Engineer: One arginine on this Bacteroidales lysozyme is ringed by backbone from a 66-residue minibinder. What surrounds it?

The target sequence is: MIYNLIRRHEGLRLHAYRCEGGMWTVGYGHTADVNAGTTVTEDEAMRLLREDVAEVRGRIEHMCAQDGVTLSAVQADALTSFAFNVGTEALRRSTLWSLVKRDPGDPAIAREFSRWVYGGGRRLPGLVKRREEEAALYFS

The starting binder is: RKLTEAEKAELRQLIARLRNSAIGSPENKEAFDRILDFVKESSEAIKILGKKIQPEELKAFSYYYQ

Predicted complex (target, then binder):
Amino acid sequence: MIYNLIRRHEGLRLHAYRCEGGMWTVGYGHTADVNAGTTVTEDEAMRLLREDVAEVRGRIEHMCAQDGVTLSAVQADALTSFAFNVGTEALRRSTLWSLVKRDPGDPAIAREFSRWVYGGGRRLPGLVKRREEEAALYFS
Amino acid sequence: RKLTEAEKAELRQLIARLRNSAIGSPENKEAFDRILDFVKESSEAIKILGKKIQPEELKAFSYYYQ
Repeated sequence: MIYNLIRRHEGLRLHAYRCEGGMWTVGYGHTADVNAGTTVTEDEAMRLLREDVAEVRGRIEHMCAQDGVTLSAVQADALTSFAFNVGTEALRRSTLWSLVKRDPGDPAIAREFSRWVYGGGRRLPGLVKRREEEAALYFS
Repeated sequence: RKLTEAEKAELRQLIARLRNSAIGSPENKEAFDRILDFVKESSEAIKILGKKIQPEELKAFSYYYQ
């Protein structure tokens, strides 16, 4: 249920806004080709979400192929939701990915999910909850 | 404040370490913390960091480090 997880945590914005990272954002966390005047309908937001999820999933599949990693469907979904939020390059460079490469079943992976919880220098309850859901999905 | 040439060299080495180590590793955290010390003291350090680190990379670090 990756789309429901992402929609629950990203929220929907029909008019472009600037996220805390300074990027123009619209829909469900979509940033590509967005500027101050950008608007989307709910149907367009959902289409962009499916495209963005497919792109992130494809990048994770590539990382798996490069690194010799085999993931279950739920493990891949959990990492896709994570990378959708923090970025695929951030995942690739993370100690989380290091653990996954060594042993996708390592219980320490749940702890590493739980460490990605800050925004604006503060621990954000919304990110804590999201990471808990992603870790639960990963080990479901 | 302005940085000495030695301080600029140290900052550049820290930035390289930050970019070349895993997010979450001790090496990465040490580099991040020391860069933050420079940034707190000097607007010149902010400019140097901004030239070498993309906003997306800074955002990624912000999820993991306080």

Analyst: Every structure and outcome here is a computational prediction, and none comes from an assay. That arginine is target R93. It hydrogen-bonds to the backbone of binder L18, R19 and S21 and forms a salt bridge with binder E57. Binder I23, in a loop, rests against target A90, R93 and W116. On the binder's fourth helix, Y63 lies against target N85, V86, W116 and L127, and Y64 against target R115 and W116.

Engineer: Each round builds on the best design so far, the reference, and is compared with it. Is the binder substitution I23Q deleterious to binding?

Analyst: Yes, it is predicted to be severely deleterious. Besides its side-chain packing, I23 makes backbone hydrogen bonds with target R93 and T95. With glutamine, no reliable bound structure emerges. A polar amide probably suits the nonpolar surface of target A90 and W116 poorly.

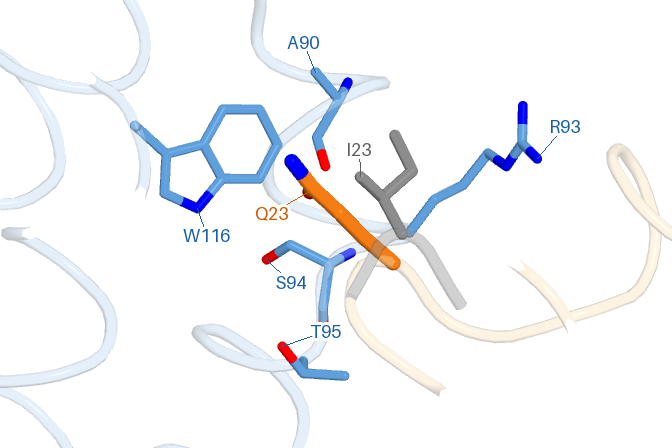
I23Q laid onto the reference pose near target A90, R93 and W116, with the old side chain gray, the new one orange and target residues blue. Only one of the repeated predictions is pictured each time, with dashes for its possible hydrogen bonds; some don't hold up in repeat predictions, and the text doesn't count them.

Engineer: Is S21H/I23F a stronger binder than the reference, or a weaker one?

Analyst: A far weaker one, as modelled. Both original residues hold target R93 through their backbone, and the variant cannot be placed with confidence. Two rings may crowd this loop, though their effects cannot be separated.

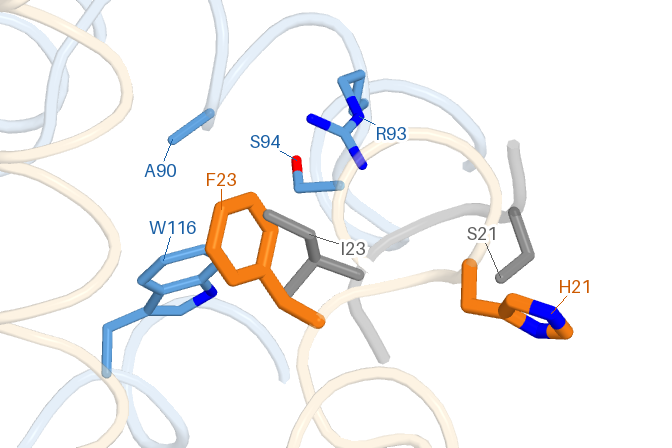
S21H/I23F beside target A90, R93 and W116.

Engineer: Does Y63F/Y64V make a better or a worse binder?

Analyst: A much worse one, by prediction. Y63 hydrogen-bonds to the side chain and backbone of target N85, and Y64 to target E112 and R115. The variant gives up both hydroxyls and one ring, and has no dependable pose. Lost bonds, lost packing or both could be responsible.

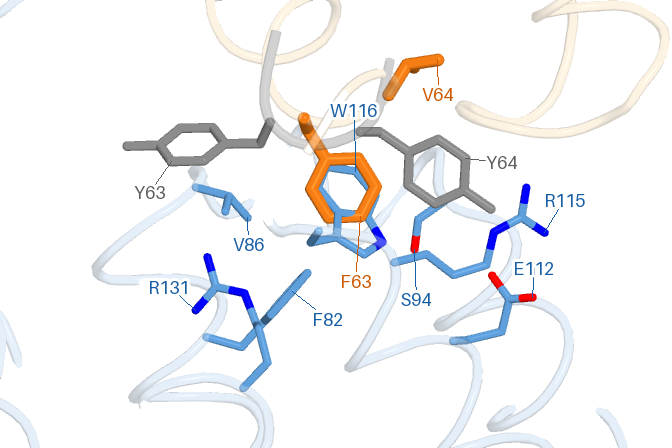
Y63F/Y64V laid onto the reference pose near target V86, E112, R115 and W116.

Engineer: Does S62Y make the binder stick better?

Analyst: No, predicted binding is far worse. S62, on the fourth helix, only grazes target Y118 and G119, and with tyrosine the binder's placement becomes uncertain. There may be too little room for a large ring beside that target loop.

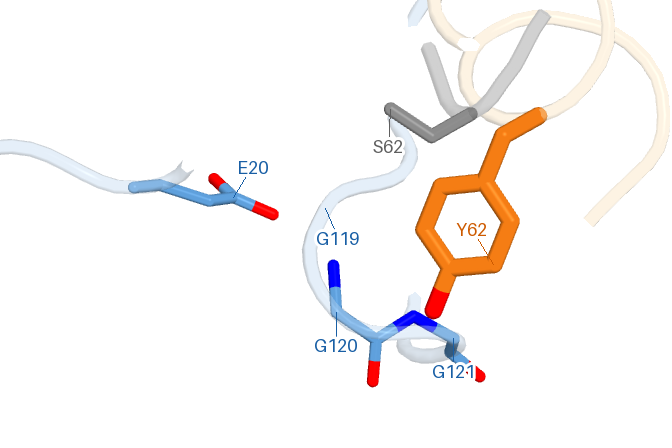
S62Y near target E20, G119, G120 and G121.

Engineer: How would you tag Q54P/F61Y: better, worse or tie?

Analyst: Better, by a large computed margin, and it becomes the reference. F61 hardly reaches target R93, whereas Y61 hydrogen-bonds to it from the fourth helix. Binder Y64 loses its bond to target E112. Loop position 54 has no lasting target contact either way. The extra bond to the arginine is a plausible cause, but proline might also help by stiffening the loop.

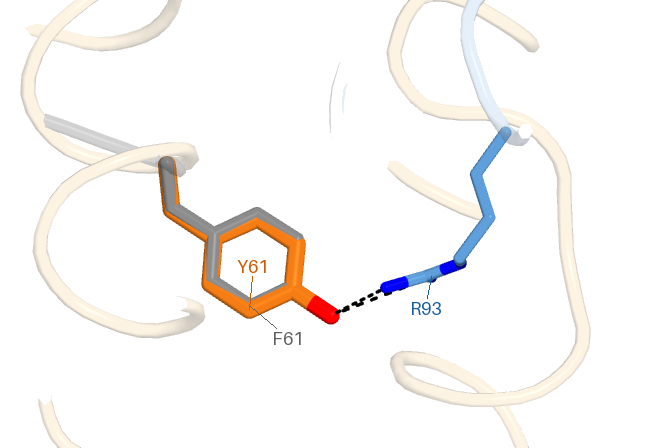
F61Y beside target R93.

Engineer: Is K29R/Y65A deleterious?

Analyst: Yes, deleterious in the prediction. K29, on the second helix, has no regular target contact, while R29 brings its positive charge close to target R115. Position 65 brushes target Y118 either way. Despite some new contacts elsewhere, binder Y61 loses its bond to target R93, and binder Y63 a bond to target N85. Charge repulsion may be shifting the fit.

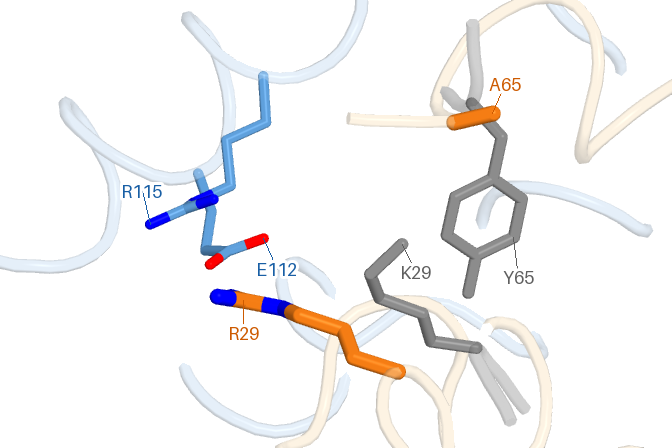
K29R/Y65A with target E112 and R115.

Engineer: Which describes I23L, stronger or weaker?

Analyst: Much weaker in predicted binding. The packing and backbone bonds of I23 give way to a complex with no trustworthy arrangement. Leucine is similarly nonpolar and equal in size, so the loop seems to need isoleucine's shape, branched next to the backbone.

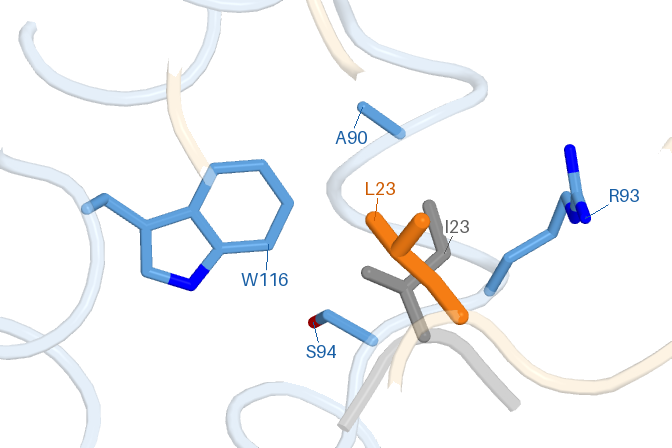
I23L near target A90, R93 and W116.

Engineer: Does E56R/Y63H turn this into a better or a worse binder?

Analyst: A worse binder, as computed. Position 56 only skims target M23 before and after. H63 keeps contact with target W116 and Y118, but loses tyrosine's bonds to target N85 and its packing against target N85, V86 and L127. The smaller ring probably cannot span that pocket.

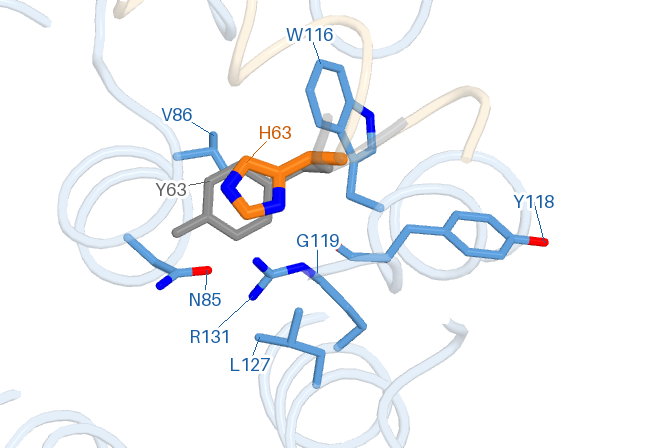
Y63H among target N85, V86, W116, Y118 and L127.

Engineer: Does E57D/A60Q improve the hold on the target?

Analyst: No, it is expected to weaken binding greatly. In the reference, E57 pairs with target R93 and A60 lightly touches target V86, A90 and W116. The variant has no convincing pose. Aspartate may be too short for the salt bridge, or glutamine too large for alanine's space.

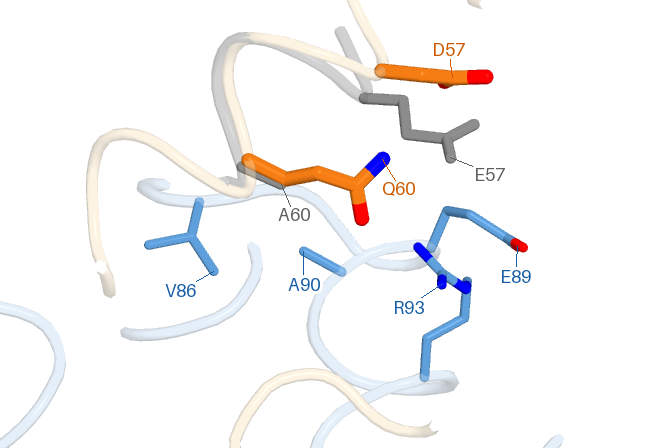
E57D/A60Q near target V86, A90 and R93.

Engineer: Better, worse or tie for Y64K/Q66V?

Analyst: Far worse, by prediction. K64 still lies against target R115 and W116, but sets a positive charge beside that arginine. At the binder's tip, V66 trades glutamine's packing against target Y118 and G121 for backbone pairing with target G121 and R122. Binder Y63 also loses its bond to the backbone of target N85. Repulsion is a reasonable suspect, though this pair does not isolate it.

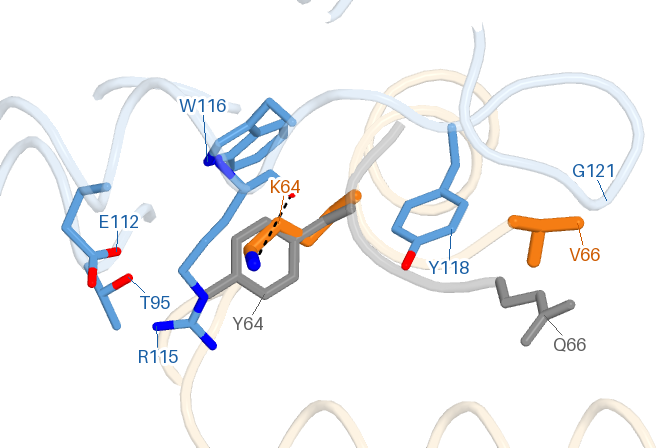
Y64K/Q66V with target R115, W116, Y118 and G121.

Engineer: Does A60K/Y61Q harm binding?

Analyst: Yes, the predicted harm is large, and no credible complex forms. The tyrosine that bonds to target R93 is gone, and a long, charged lysine replaces the alanine next to target V86, A90 and W116. Either substitution could unsettle the fourth helix on the target.

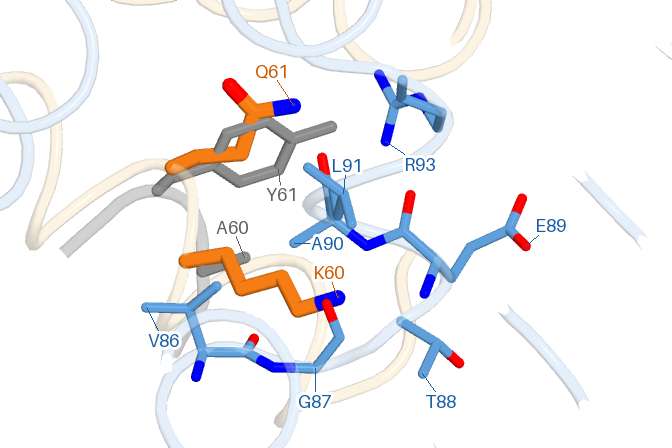
A60K/Y61Q laid onto the reference pose near target V86, A90 and R93.

Engineer: Is Y64F stronger or weaker than the reference?

Analyst: Stronger, as modelled, so it is carried forward. Phenylalanine keeps the packing against target R115 and W116. The backbone of binder G24 gains a hydrogen bond to target R115, while binder I23 loses contact with target A90. The hydroxyl has no steady target partner in the outgoing reference, so removing it may spare the cost of partly burying a polar group.

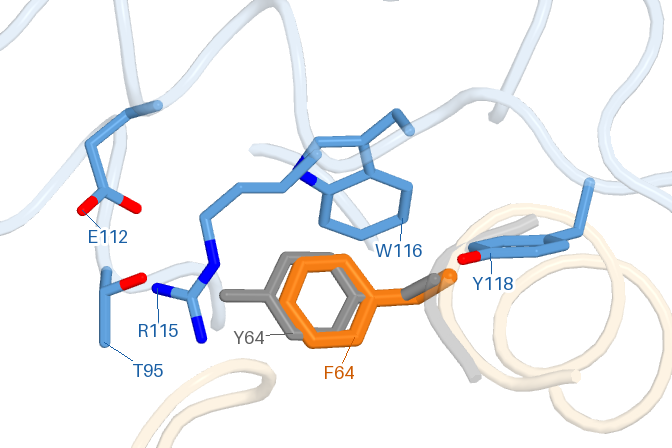
Y64F beside target E112, R115 and W116.

Engineer: Is the binder better or worse with K59D/Y63R?

Analyst: Worse, according to the prediction. D59 drops lysine's faint contact with target C19. R63 still reaches target V86, W116 and the backbone of N85, but loses the bond to that asparagine's side chain, the packing against target L127 and the backbone pairing with target V117 and Y118. A flexible, charged chain appears to replace the ring only partly.

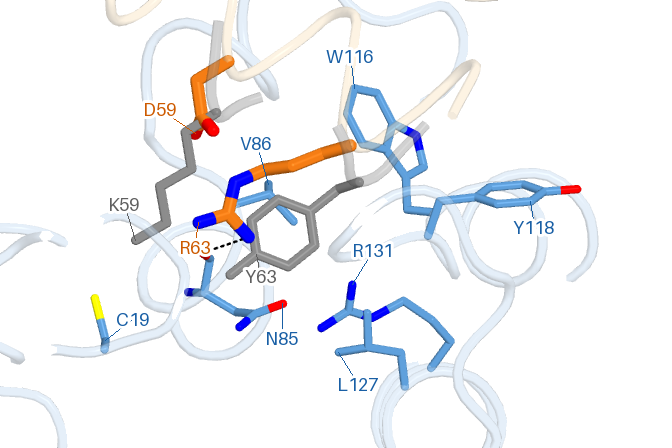
K59D/Y63R with target C19, N85, V86, W116 and L127.

Engineer: Does Y63F/Y65S help the binder stick?

Analyst: No, computed binding is worse. F63 keeps the backbone pairing and most of the packing, but has no hydroxyl to bond with target N85. Position 65 stays marginal, near target Y118. The missing hydroxyl is the likelier cause, although the serine could contribute.

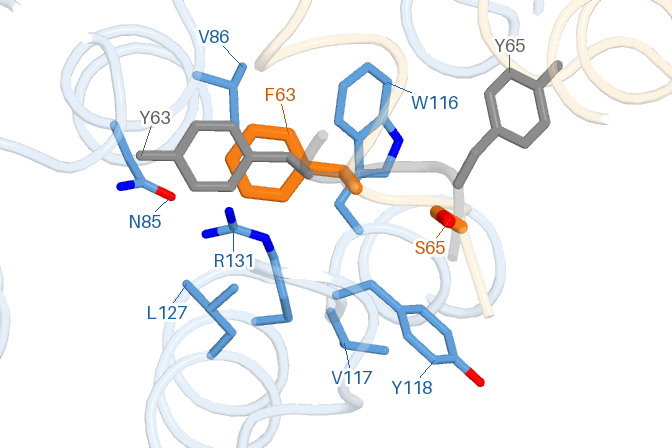
Y63F/Y65S near target N85, V86, W116 and Y118.

Engineer: Which tag fits A16D/F64M: better, worse or tie?

Analyst: Better in predicted binding, making it the new reference. Position 16, on the first helix, makes no sustained target contact as either residue, and M64 lies against target R115 and W116 as F64 does. The contacts do not explain the gain, and neither substitution can take sole credit.

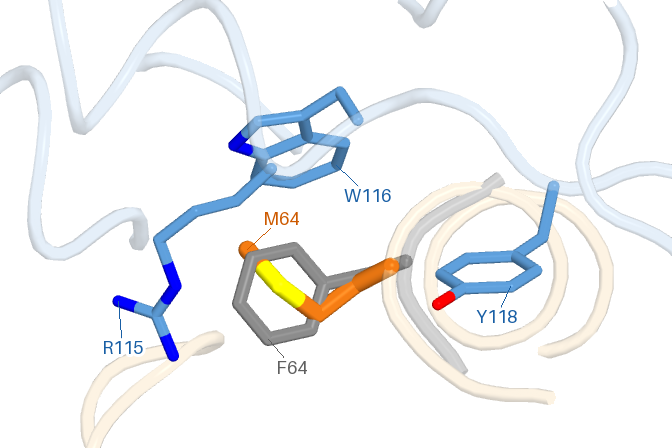
F64M beside target R115, W116 and Y118.

Engineer: Is Y63W/M64L deleterious to binding?

Analyst: Yes, it is modelled as deleterious. L64 keeps methionine's packing partners. W63 retains the backbone pairing but loses the bonds to target N85 and contact with target W116. Elsewhere, binder Y61 loses its bond to target R93, and binder R19 comes close to that like charge. The larger ring may displace the helix.

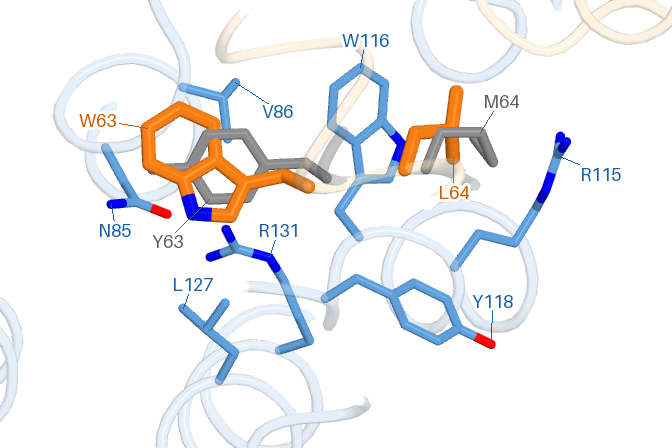
Y63W/M64L among target N85, V86, R115 and W116.

Engineer: Is Q66V alone a stronger binder or a weaker one?

Analyst: Neither; it is predicted to bind about equally, and the reference keeps Q66. Packing against target Y118 and G121 gives way to backbone bonds with target G121 and R122, apparently an even trade. That points to lysine as the problem in Y64K/Q66V, although the reference differs between the two rounds.

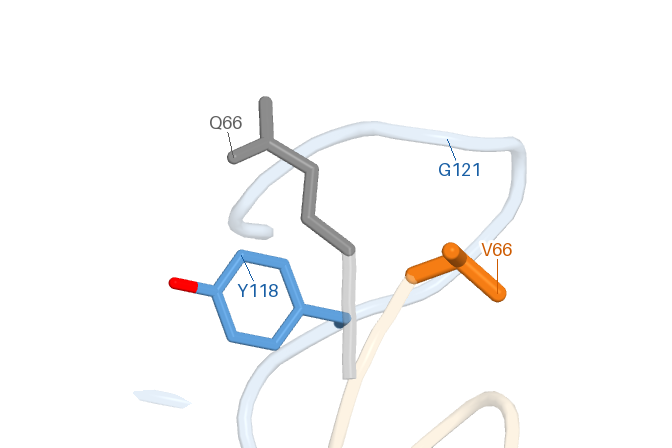
Q66V near target Y118 and G121.

Engineer: Does L18Y give a better or a worse binder?

Analyst: A far worse one, as computed. Both residues bond to target R93 through the backbone of the first helix, yet binder Y63 loses its bond to the backbone of target N85. The local contacts do not account for so large a drop. Tyrosine may disturb the binder's own packing.

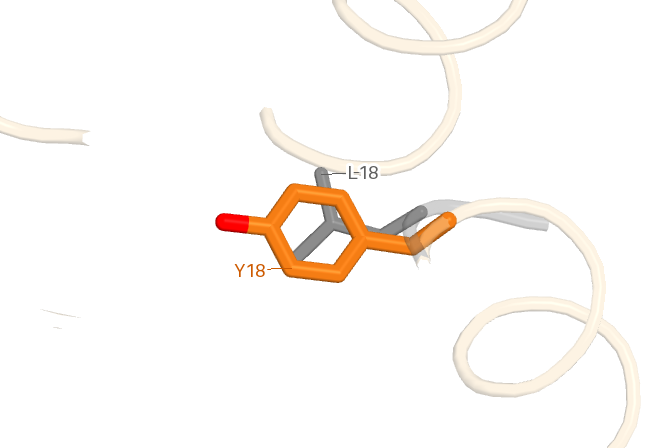
L18Y, with no target residue close enough to be drawn.

Engineer: Does N28M/Y61S make the binder stick better?

Analyst: No, expected binding falls sharply. N28, on the second helix, just reaches target R93, and Y61 hydrogen-bonds to it. The variant has no reliable placement. Serine is probably too short for that bond, and methionine may crowd the arginine.

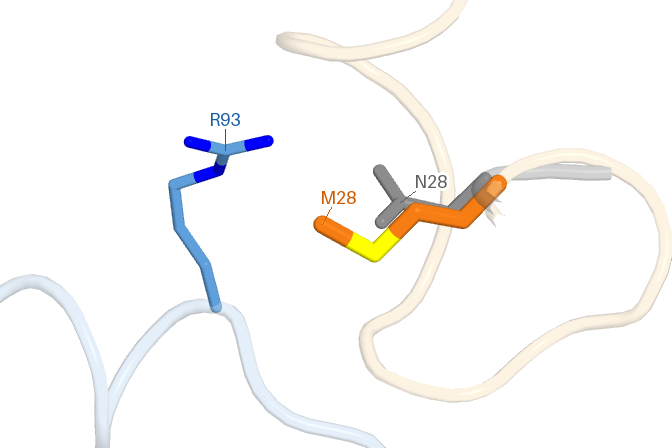
N28M laid onto the reference pose beside target R93.

Engineer: Which design comes out best overall?

Analyst: The one carrying A16D/Q54P/F61Y/Y64M. It is predicted to bind far better than the start, with a confidently modelled interface.

Its sequence is: RKLTEAEKAELRQLIDRLRNSAIGSPENKEAFDRILDFVKESSEAIKILGKKIPPEELKAYSYMYQ

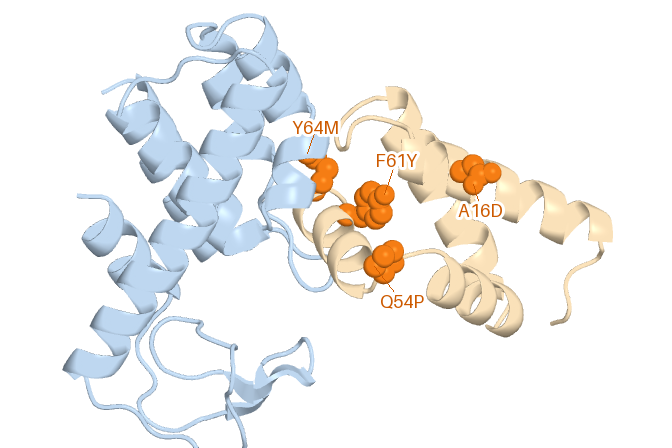
The whole final complex, with the target pale blue, the binder pale orange and side chains that differ from the start as orange spheres.

Engineer: What does this target want from a binder?

Analyst: The predictions favor surrounding target R93 with backbone hydrogen bonds from binder positions 18, 19, 21 and 23, a glutamate at 57 and a tyrosine at 61. They favor isoleucine at 23, where even leucine fares badly. At binder position 63 they favor tyrosine, whose ring fits against target V86, W116 and L127 while its hydroxyl reaches target N85. Every variant replacing it ranks lower, though each carries a second substitution.

Binder position 64 does best with an uncharged, sizeable side chain against target R115 and W116, either phenylalanine or, alongside D16, methionine. Position 66 accepts glutamine or valine. The predictions disfavor tyrosine at binder positions 18 and 62 and, on the less certain evidence of paired substitutions, long side chains at 60 and positive charge near target R115.